# Side-chain changes in a minibinder against a Penicillium peptidylprolyl isomerase

The target is a peptidylprolyl isomerase from Penicillium, or possibly one domain of it.

Target sequence: MGVERKIITRGNGSDSPAAGDKVSIHYTGWLYDAKKSNKGFQGKQFDSSRSPGRGALNVQIGVGQVIKGWDEGVMQMTLGEKSTLTISPDYGYGDKAAGKIPAGSTLIFEVELLKINNKSA

Starting binder sequence: QNIFLEYLNPEILERLETAEEVVQYVMKVGFVEVISPRYLLRRLRYYRGQGFSKREAVERIAEEFQ

In silico complex, binder last:
């Protein structure tokens, strides 16, 4: 298991984040729900950068600032890409609960890569 | 924009005794679920070692994601 990436909207095909790069990202996260196959297995939403009053998340990628599934998944994306990342527990929060996320959760994120360092999509 | 701070109760935060408790609280009421708990703990200890209060340390960590 690990992180599985499915492209929704292609990026520019050439600019991917390298470890240590700063990225700006919009995302929405759901708990995986096997009973929701007709909705891409999206269960309960636990967070979104698109909520009112929020903006894109700015993080340093590839250095452990975020969960492993993001470090690996986002570095495969290209600038402007929107993708679904499905993240197994060992690439997420493992066997421990984290905030709204139960222990042992598989996570689904829709992720849009808006900016790599000073380059915007 | 306060990615960790909107839902923090300062009175609860001040009663927490350990860095681990603070991280768990921030993760529990937090709204940015992609941030690594290990990273939060390391940064909290860093800022607390610099003399910042628990609240100031969490604010400084939040600013890292601006």
């Amino acid at each position: 298991m690990g992180v599985e990436r499915k492209i929704i909207t292609r990026g520019n095909g050439s600019d991917s984040p390298a470890a240590g790069d700063k990225v700006s990202i919009h995302y929405t996260g759901w708990l995986y729900d096997a009973k929701k196959s007709n909705k891409g297995f999206q269960g309960k939403q636990f967070d979104s950068s698109r909520s009112p009053g929020r903006g894109a998340l700015n993080v340093q990628i590839g250095v452990g600032q975020v969960i492993k599934g993001w470090d690996e998944g986002v570095m495969q994306m290209t600038l402007g890409e929107k993708s679904t990342l499905t993240i197994s527990p060992d690439y997420g929060y493992g066997d421990k609960a984290a905030g709204k996320i139960p222990a042992g959760s598989t996570l689904i994120f829709e992720v849009e890569l808006l900016k790599i360092n000073n380059k915007s999509a | 924009q306060n990615i960790f701070l909107e839902y923090l109760n300062p009175e609860i935060l001040e009663r927490l005794e350990t860095a681990e408790e603070v991280v768990q609280y921030v993760m529990k009421v937090g709204f940015v679920e992609v941030i690594s708990p290990r990273y939060l703990l390391r940064r909290l200890r860093y800022y607390r070692g610099q003399g910042f209060s628990k609240r100031e340390a969490v604010e400084r960590i939040a600013e890292e994601f601006q």

All structures here were computed, and each gain or loss in binding reflects how a structure prediction model scored the interface, not a measurement.

## Step 1: Met27Phe + Val32Pro

The binder's Met27, in helix 2, lay against target Tyr93, while Val32, in the following loop, rested on target Leu57. The pair gave a predicted gain and became the parent, the design on which further changes were made.

Phe27 only grazed target Ala98 and Gly99, and Pro32 kept the Leu57 contact. Binder Val34 gained target Val66 and Ile67, although binder Phe31 lost a backbone hydrogen bond to target Arg54. Proline may have steadied the loop, but neither change can be credited alone.

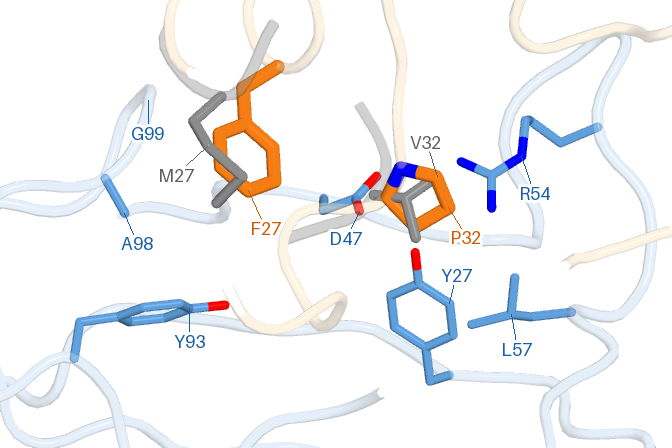
Met27Phe + Val32Pro near target Leu57, Tyr93, Ala98 and Gly99, with old side chains gray, new ones orange and target residues blue. Only one of the repeated predictions is pictured each time, with dashes for its possible hydrogen bonds; a bond that most other predictions lack is treated as absent in the text.

## Step 2: Val34Phe

Binder Val34 sat in a hydrophobic pocket formed by target Val66, Ile67, Trp70 and Phe109, sharing a backbone hydrogen bond with Ile67. Phenylalanine was predicted to bind worse and was dropped.

The ring reached further, to target Ile25, Tyr27, Leu57 and Val59, but neighboring binder Glu33 lost hydrogen bonds to target Asp47 and Lys100. The extra bulk probably displaced the loop.

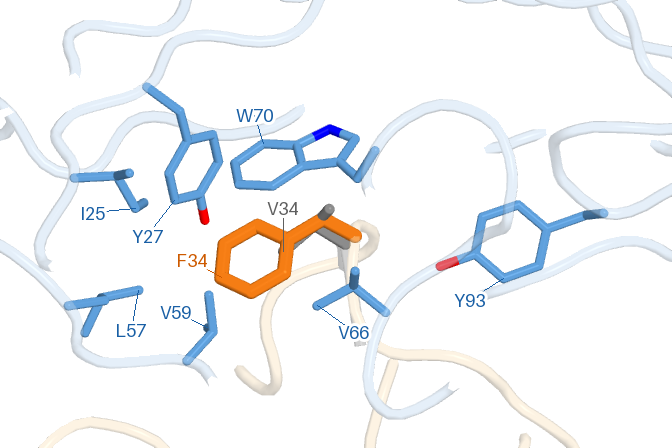
Val34Phe among target Ile25, Tyr27, Leu57, Val59, Val66 and Trp70.

## Step 3: Ser36Ile + Pro37Ile

Binder Ser36 touched target Val66 and formed a backbone hydrogen bond with target Gln65, and Pro37, in helix 3, lay on target Tyr93. Predicted binding was far weaker, so the parent stayed.

The model could not place this variant reliably. Two bulky, branched residues may have crowded the entry to the helix, though their effects cannot be separated.

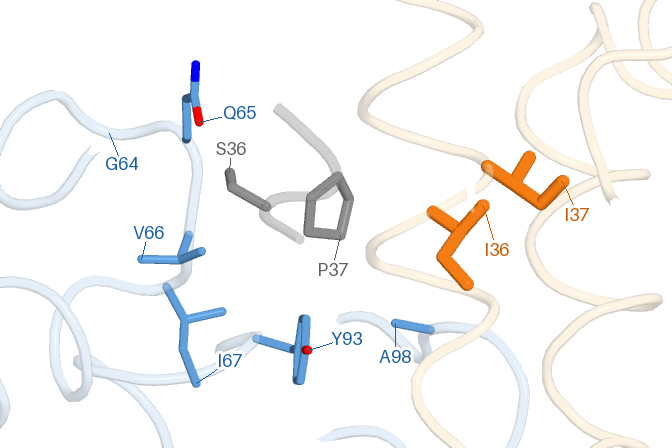
Ser36Ile + Pro37Ile laid onto the parent's pose, near target Gln65, Val66 and Tyr93.

## Step 4: Ile3Lys

Near the binder's N terminus, Ile3 leaned on target Arg54. Lysine left the score essentially unchanged and was not kept.

It merely brushed target Pro52 and Gly53, suggesting that the original contact contributed little.

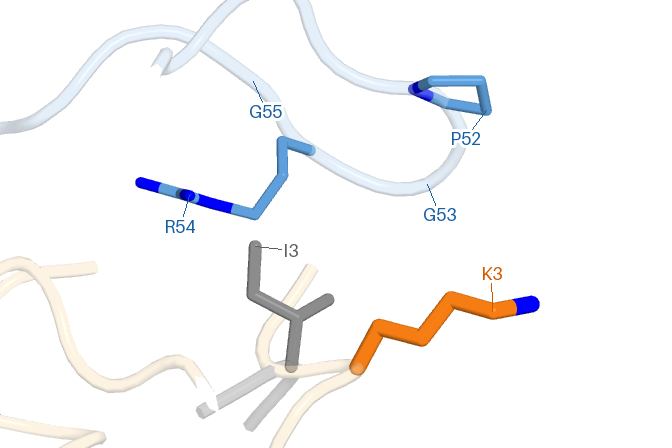
Ile3Lys beside target Pro52, Gly53 and Arg54.

## Step 5: Ile35Thr

Ile35, in the binder's loop, made only glancing contact with target Gln65, Val66 and Tyr93. Threonine brought a large predicted loss and was discarded.

Thr35 formed a backbone hydrogen bond to Tyr93, so the contacts do not explain the result. Isoleucine might support the loop's own shape.

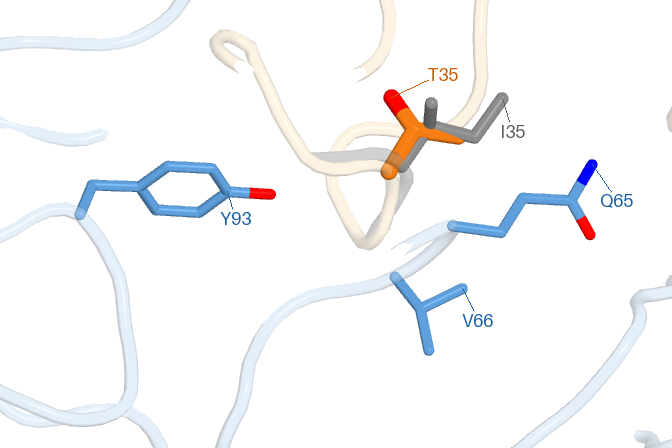
Ile35Thr near target Gln65, Val66 and Tyr93.

## Step 6: Ser36Thr

Binder Ser36 lay against target Val66, its backbone bonded to that of target Gln65. With threonine, predicted binding was about the same, and the parent was retained.

Thr36 preserved both contacts, touched target Ile67 and hydrogen-bonded to the backbone of target Gly64. Binder Gln24 lost its bond to target Gly99, perhaps offsetting those additions.

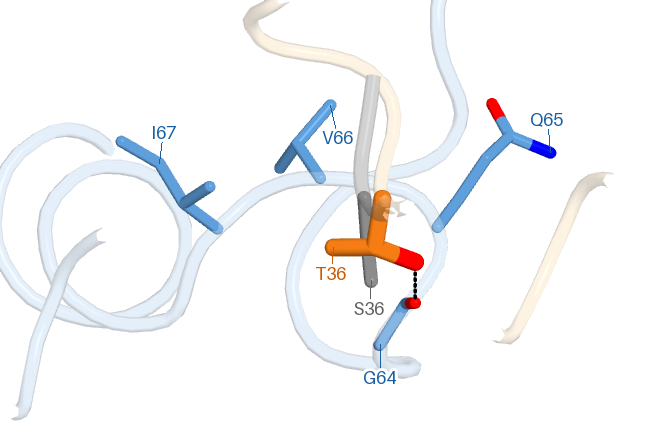
Ser36Thr alongside target Gly64, Gln65, Val66 and Ile67.

## Step 7: Pro37Val + Phe65Leu

Binder Pro37 contacted target Tyr93, and binder Phe65, in helix 4, covered target Val59 and Gln65. The variant was inferior by the score and was set aside.

Val37 still met Tyr93, but Leu65 no longer reached Val59. Losing that hydrophobic contact is a plausible cause, although valine, a poor helix former, could share the responsibility.

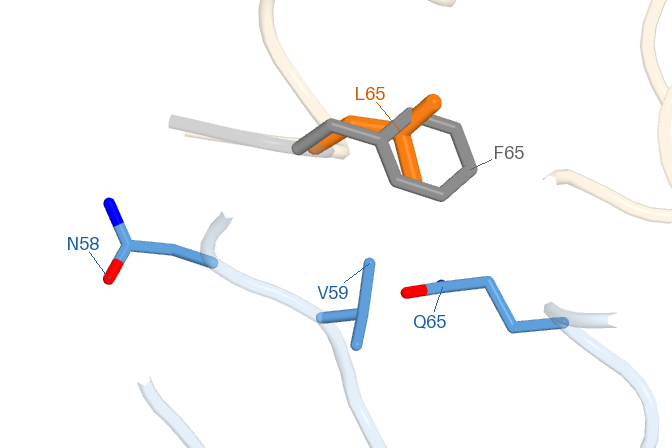
Phe65Leu near target Asn58, Val59 and Gln65.

## Step 8: Glu33Asp

The binder's loop residue Glu33 lay against target Phe46, Asp47 and Ile101, with hydrogen bonds to Asp47, Tyr93 and Lys100. Aspartate made no appreciable difference to predicted binding and was not adopted.

Asp33 kept Phe46 and Ile101, lost the Lys100 bond and sat close to the like charge of Asp47. The two acids probably suited this site about equally.

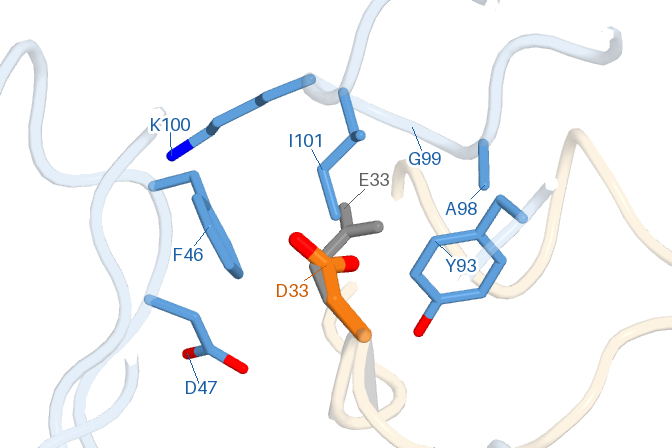
Glu33Asp among target Phe46, Asp47, Tyr93, Lys100 and Ile101.

## Step 9: Pro37Ala

Binder Pro37 rested on the ring of target Tyr93. Alanine was predicted to strengthen binding, and this variant became the parent.

Ala37 kept that contact. Binder Phe27 settled onto target Ala98 and binder Ile35 gained a backbone hydrogen bond to Tyr93, while a few other loop contacts lapsed. Similar shifts appeared in step 7, so they are an incomplete explanation. A small, helix-friendly residue may simply fit best here.

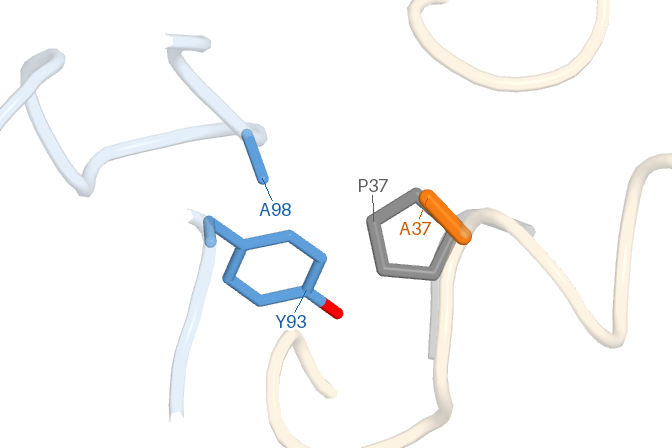
Pro37Ala beside target Tyr93 and Ala98.

## Step 10: Glu33Leu

In the new parent, binder Glu33 touched target Phe46 and Ile101 and hydrogen-bonded to Tyr93 and Lys100, with its charge close to that of Asp47. Leucine was superior by the score and was carried forward.

Leu33 nestled against Phe46, Asp47, Ala98 and Ile101 and made a backbone hydrogen bond to Asp47. Binder Phe27 and Pro32 also picked up target Tyr93 and Leu57, respectively. Leucine likely removed charge repulsion while fitting a largely nonpolar recess.

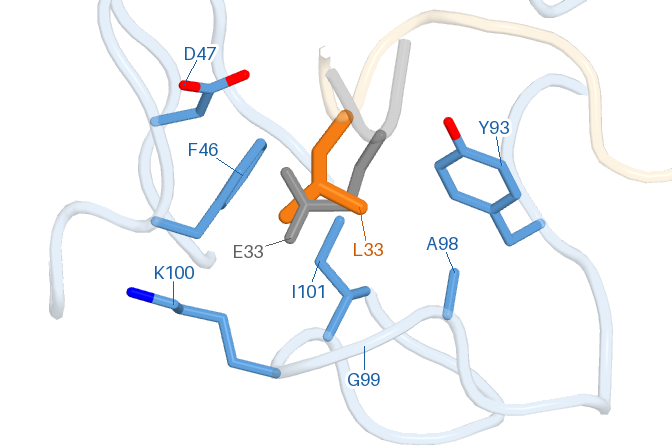
Glu33Leu among target Phe46, Asp47, Ala98 and Ile101.

## Step 11: Phe4Tyr

Phe4, in the binder's N-terminal loop, lay across target Arg54 and Leu57. Tyrosine scored about level with the parent, which stayed in place.

Tyr4 held both contacts, amid small shifts elsewhere. The added hydroxyl apparently mattered little.

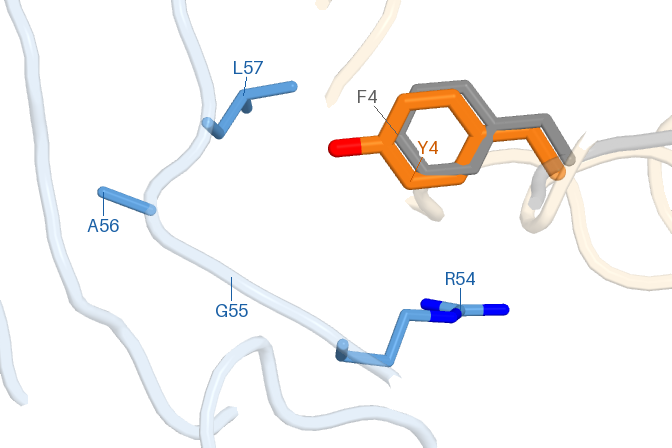
Phe4Tyr next to target Arg54 and Leu57.

## Step 12: Pro32Ser

Binder Pro32 sat against target Leu57. The serine variant was predicted to bind much worse and was not kept.

Ser32 traded that contact for a hydrogen bond to target Tyr27, and binder Phe4 also left Leu57. Since valine and proline had both covered Leu57, the loss probably reflects a need for nonpolar contact, perhaps compounded by a looser loop.

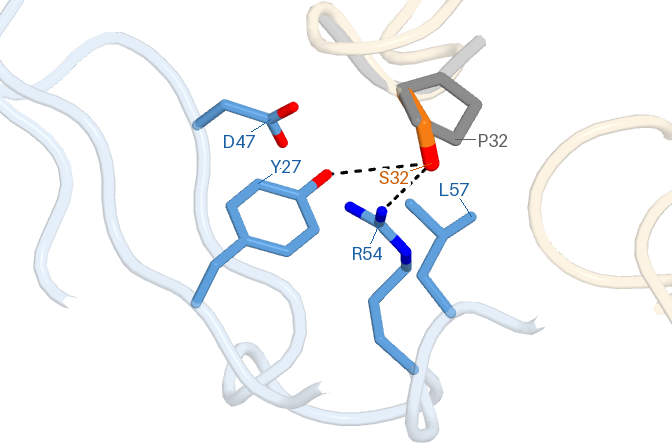
Pro32Ser near target Tyr27 and Leu57.

## Step 13: Tyr39His + Gln66Tyr

Binder Tyr39, in helix 3, touched target Gly64 and Gln65 and hydrogen-bonded to the latter. The binder's terminal Gln66 skimmed target Lys22 and Asn58. Together the changes were predicted to weaken binding, and both were dropped.

His39 retained only its packing against Gln65. Tyr66 reached target Arg54, Ala56 and Leu57, while binder Phe4 lost Leu57 and binder Phe65 lost target Gln65. Either the missing hydrogen bond or the rearranged terminus could have been responsible.

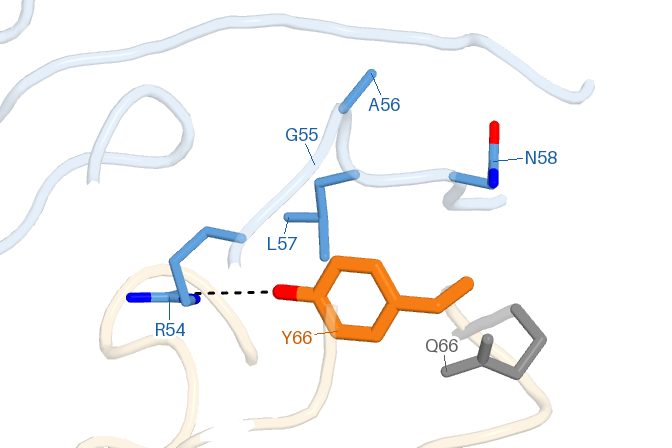
Gln66Tyr near target Arg54, Ala56, Leu57 and Asn58.

## Step 14: Leu33Phe

Binder Leu33 occupied the recess lined by target Phe46, Asp47, Ala98 and Ile101. Predicted binding fell steeply with phenylalanine, so leucine stayed.

Phe33 lost Ala98 and met target Gly99 and Lys100 instead. The contacts show no obvious defect, but a rigid ring may be too large for a site that accepted leucine and both acids.

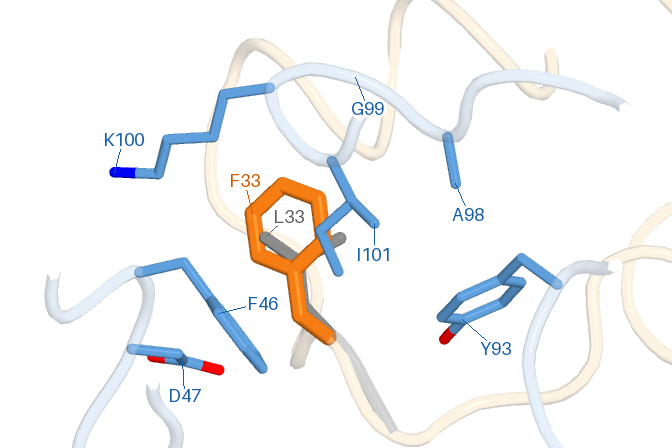
Leu33Phe among target Phe46, Asp47, Gly99, Lys100 and Ile101.

## Step 15: Phe65Asn

The ring of binder Phe65 spanned target Val59 and Gln65. Asparagine was far inferior by the score and was discarded.

Asn65 hydrogen-bonded to target Gln65 but left Val59 uncovered, and binder Ile3, Phe4 and Tyr39 each lost a contact. A polar bond seemed a poor substitute for the ring's broad hydrophobic surface.

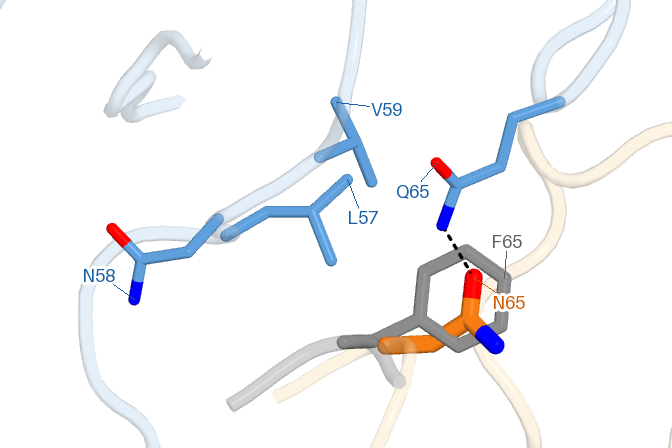
Phe65Asn near target Val59 and Gln65.

## Step 16: Phe27Leu

Binder Phe27 rested on target Tyr93 and Ala98. Leucine produced neither a clear predicted gain nor a loss, and the parent stood.

Leu27 only brushed those residues and Gly99, so close packing here appeared dispensable. This hints that Val32Pro mattered more in step 1, though it was never tested alone.

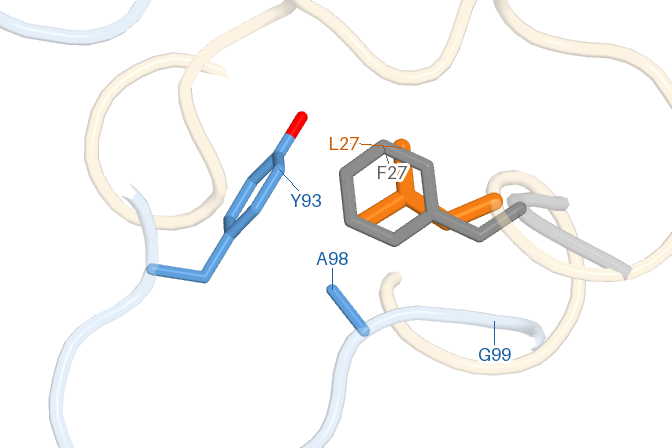
Phe27Leu beside target Tyr93, Ala98 and Gly99.

## Step 17: Phe65Gln

Binder Phe65 again started out against target Val59 and Gln65. Glutamine was predicted to weaken binding greatly and was not adopted.

The new residue hydrogen-bonded to target Asn58 but lost both original contacts, and binder Phe4, Gln24 and Leu33 each gave up one. As with leucine and asparagine, Val59 was left uncovered, suggesting that reaching it matters.

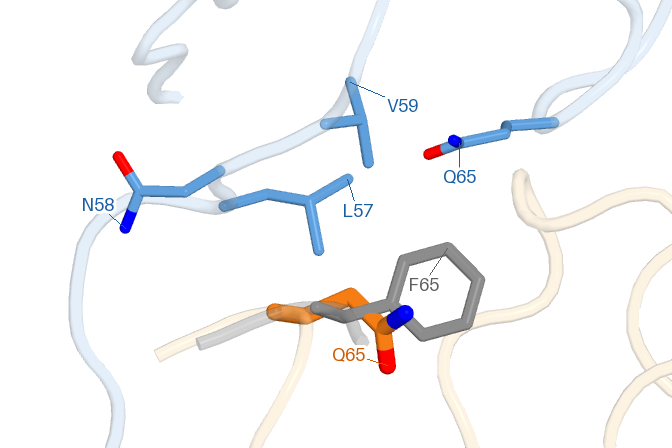
Phe65Gln near target Asn58, Val59 and Gln65.

## The resulting design

The best design came from step 10 and carried Met27Phe + Val32Pro + Glu33Leu + Pro37Ala. It was predicted to bind far better than the starting binder, with a confidently modelled interface.

Final binder sequence: QNIFLEYLNPEILERLETAEEVVQYVFKVGFPLVISARYLLRRLRYYRGQGFSKREAVERIAEEFQ

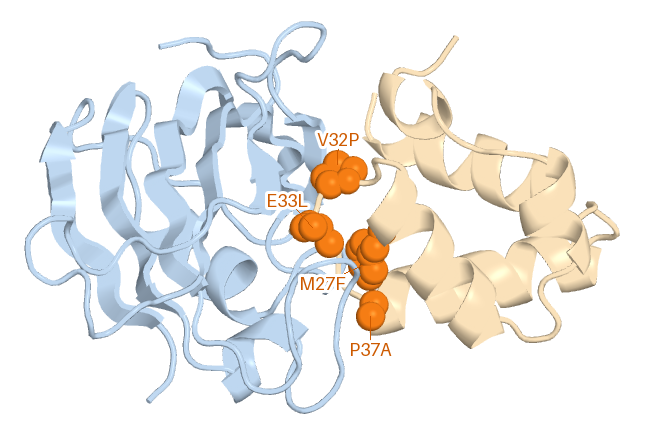
The whole final complex, with the target pale blue, the binder pale orange and side chains that differ from the start as orange spheres.

## What this target wants from a binder

The predictions favor a loop of moderately sized nonpolar residues at binder positions 32 to 35, held by backbone hydrogen bonds to target Asp47, Ile67 and Tyr93. They favor proline at 32 against target Leu57, leucine at 33 between target Phe46 and Ile101, valine at 34 against target Trp70 and Phe109, and isoleucine at 35. Serine or threonine can follow at 36, then a small alanine at 37 against target Tyr93.

Beyond the loop, they favor phenylalanine at binder position 65 over target Val59 and, less certainly, tyrosine at 39 bonded to target Gln65. Binder positions 3, 4 and 27 tolerated the alternatives tried.

The predictions argue against phenylalanine at 33 or 34, acids at 33 beside target Asp47, paired isoleucines at 36 and 37, and small or mid-sized polar residues at 32, 35 or 65. In these models, new hydrogen bonds did not make up for lost hydrophobic fit.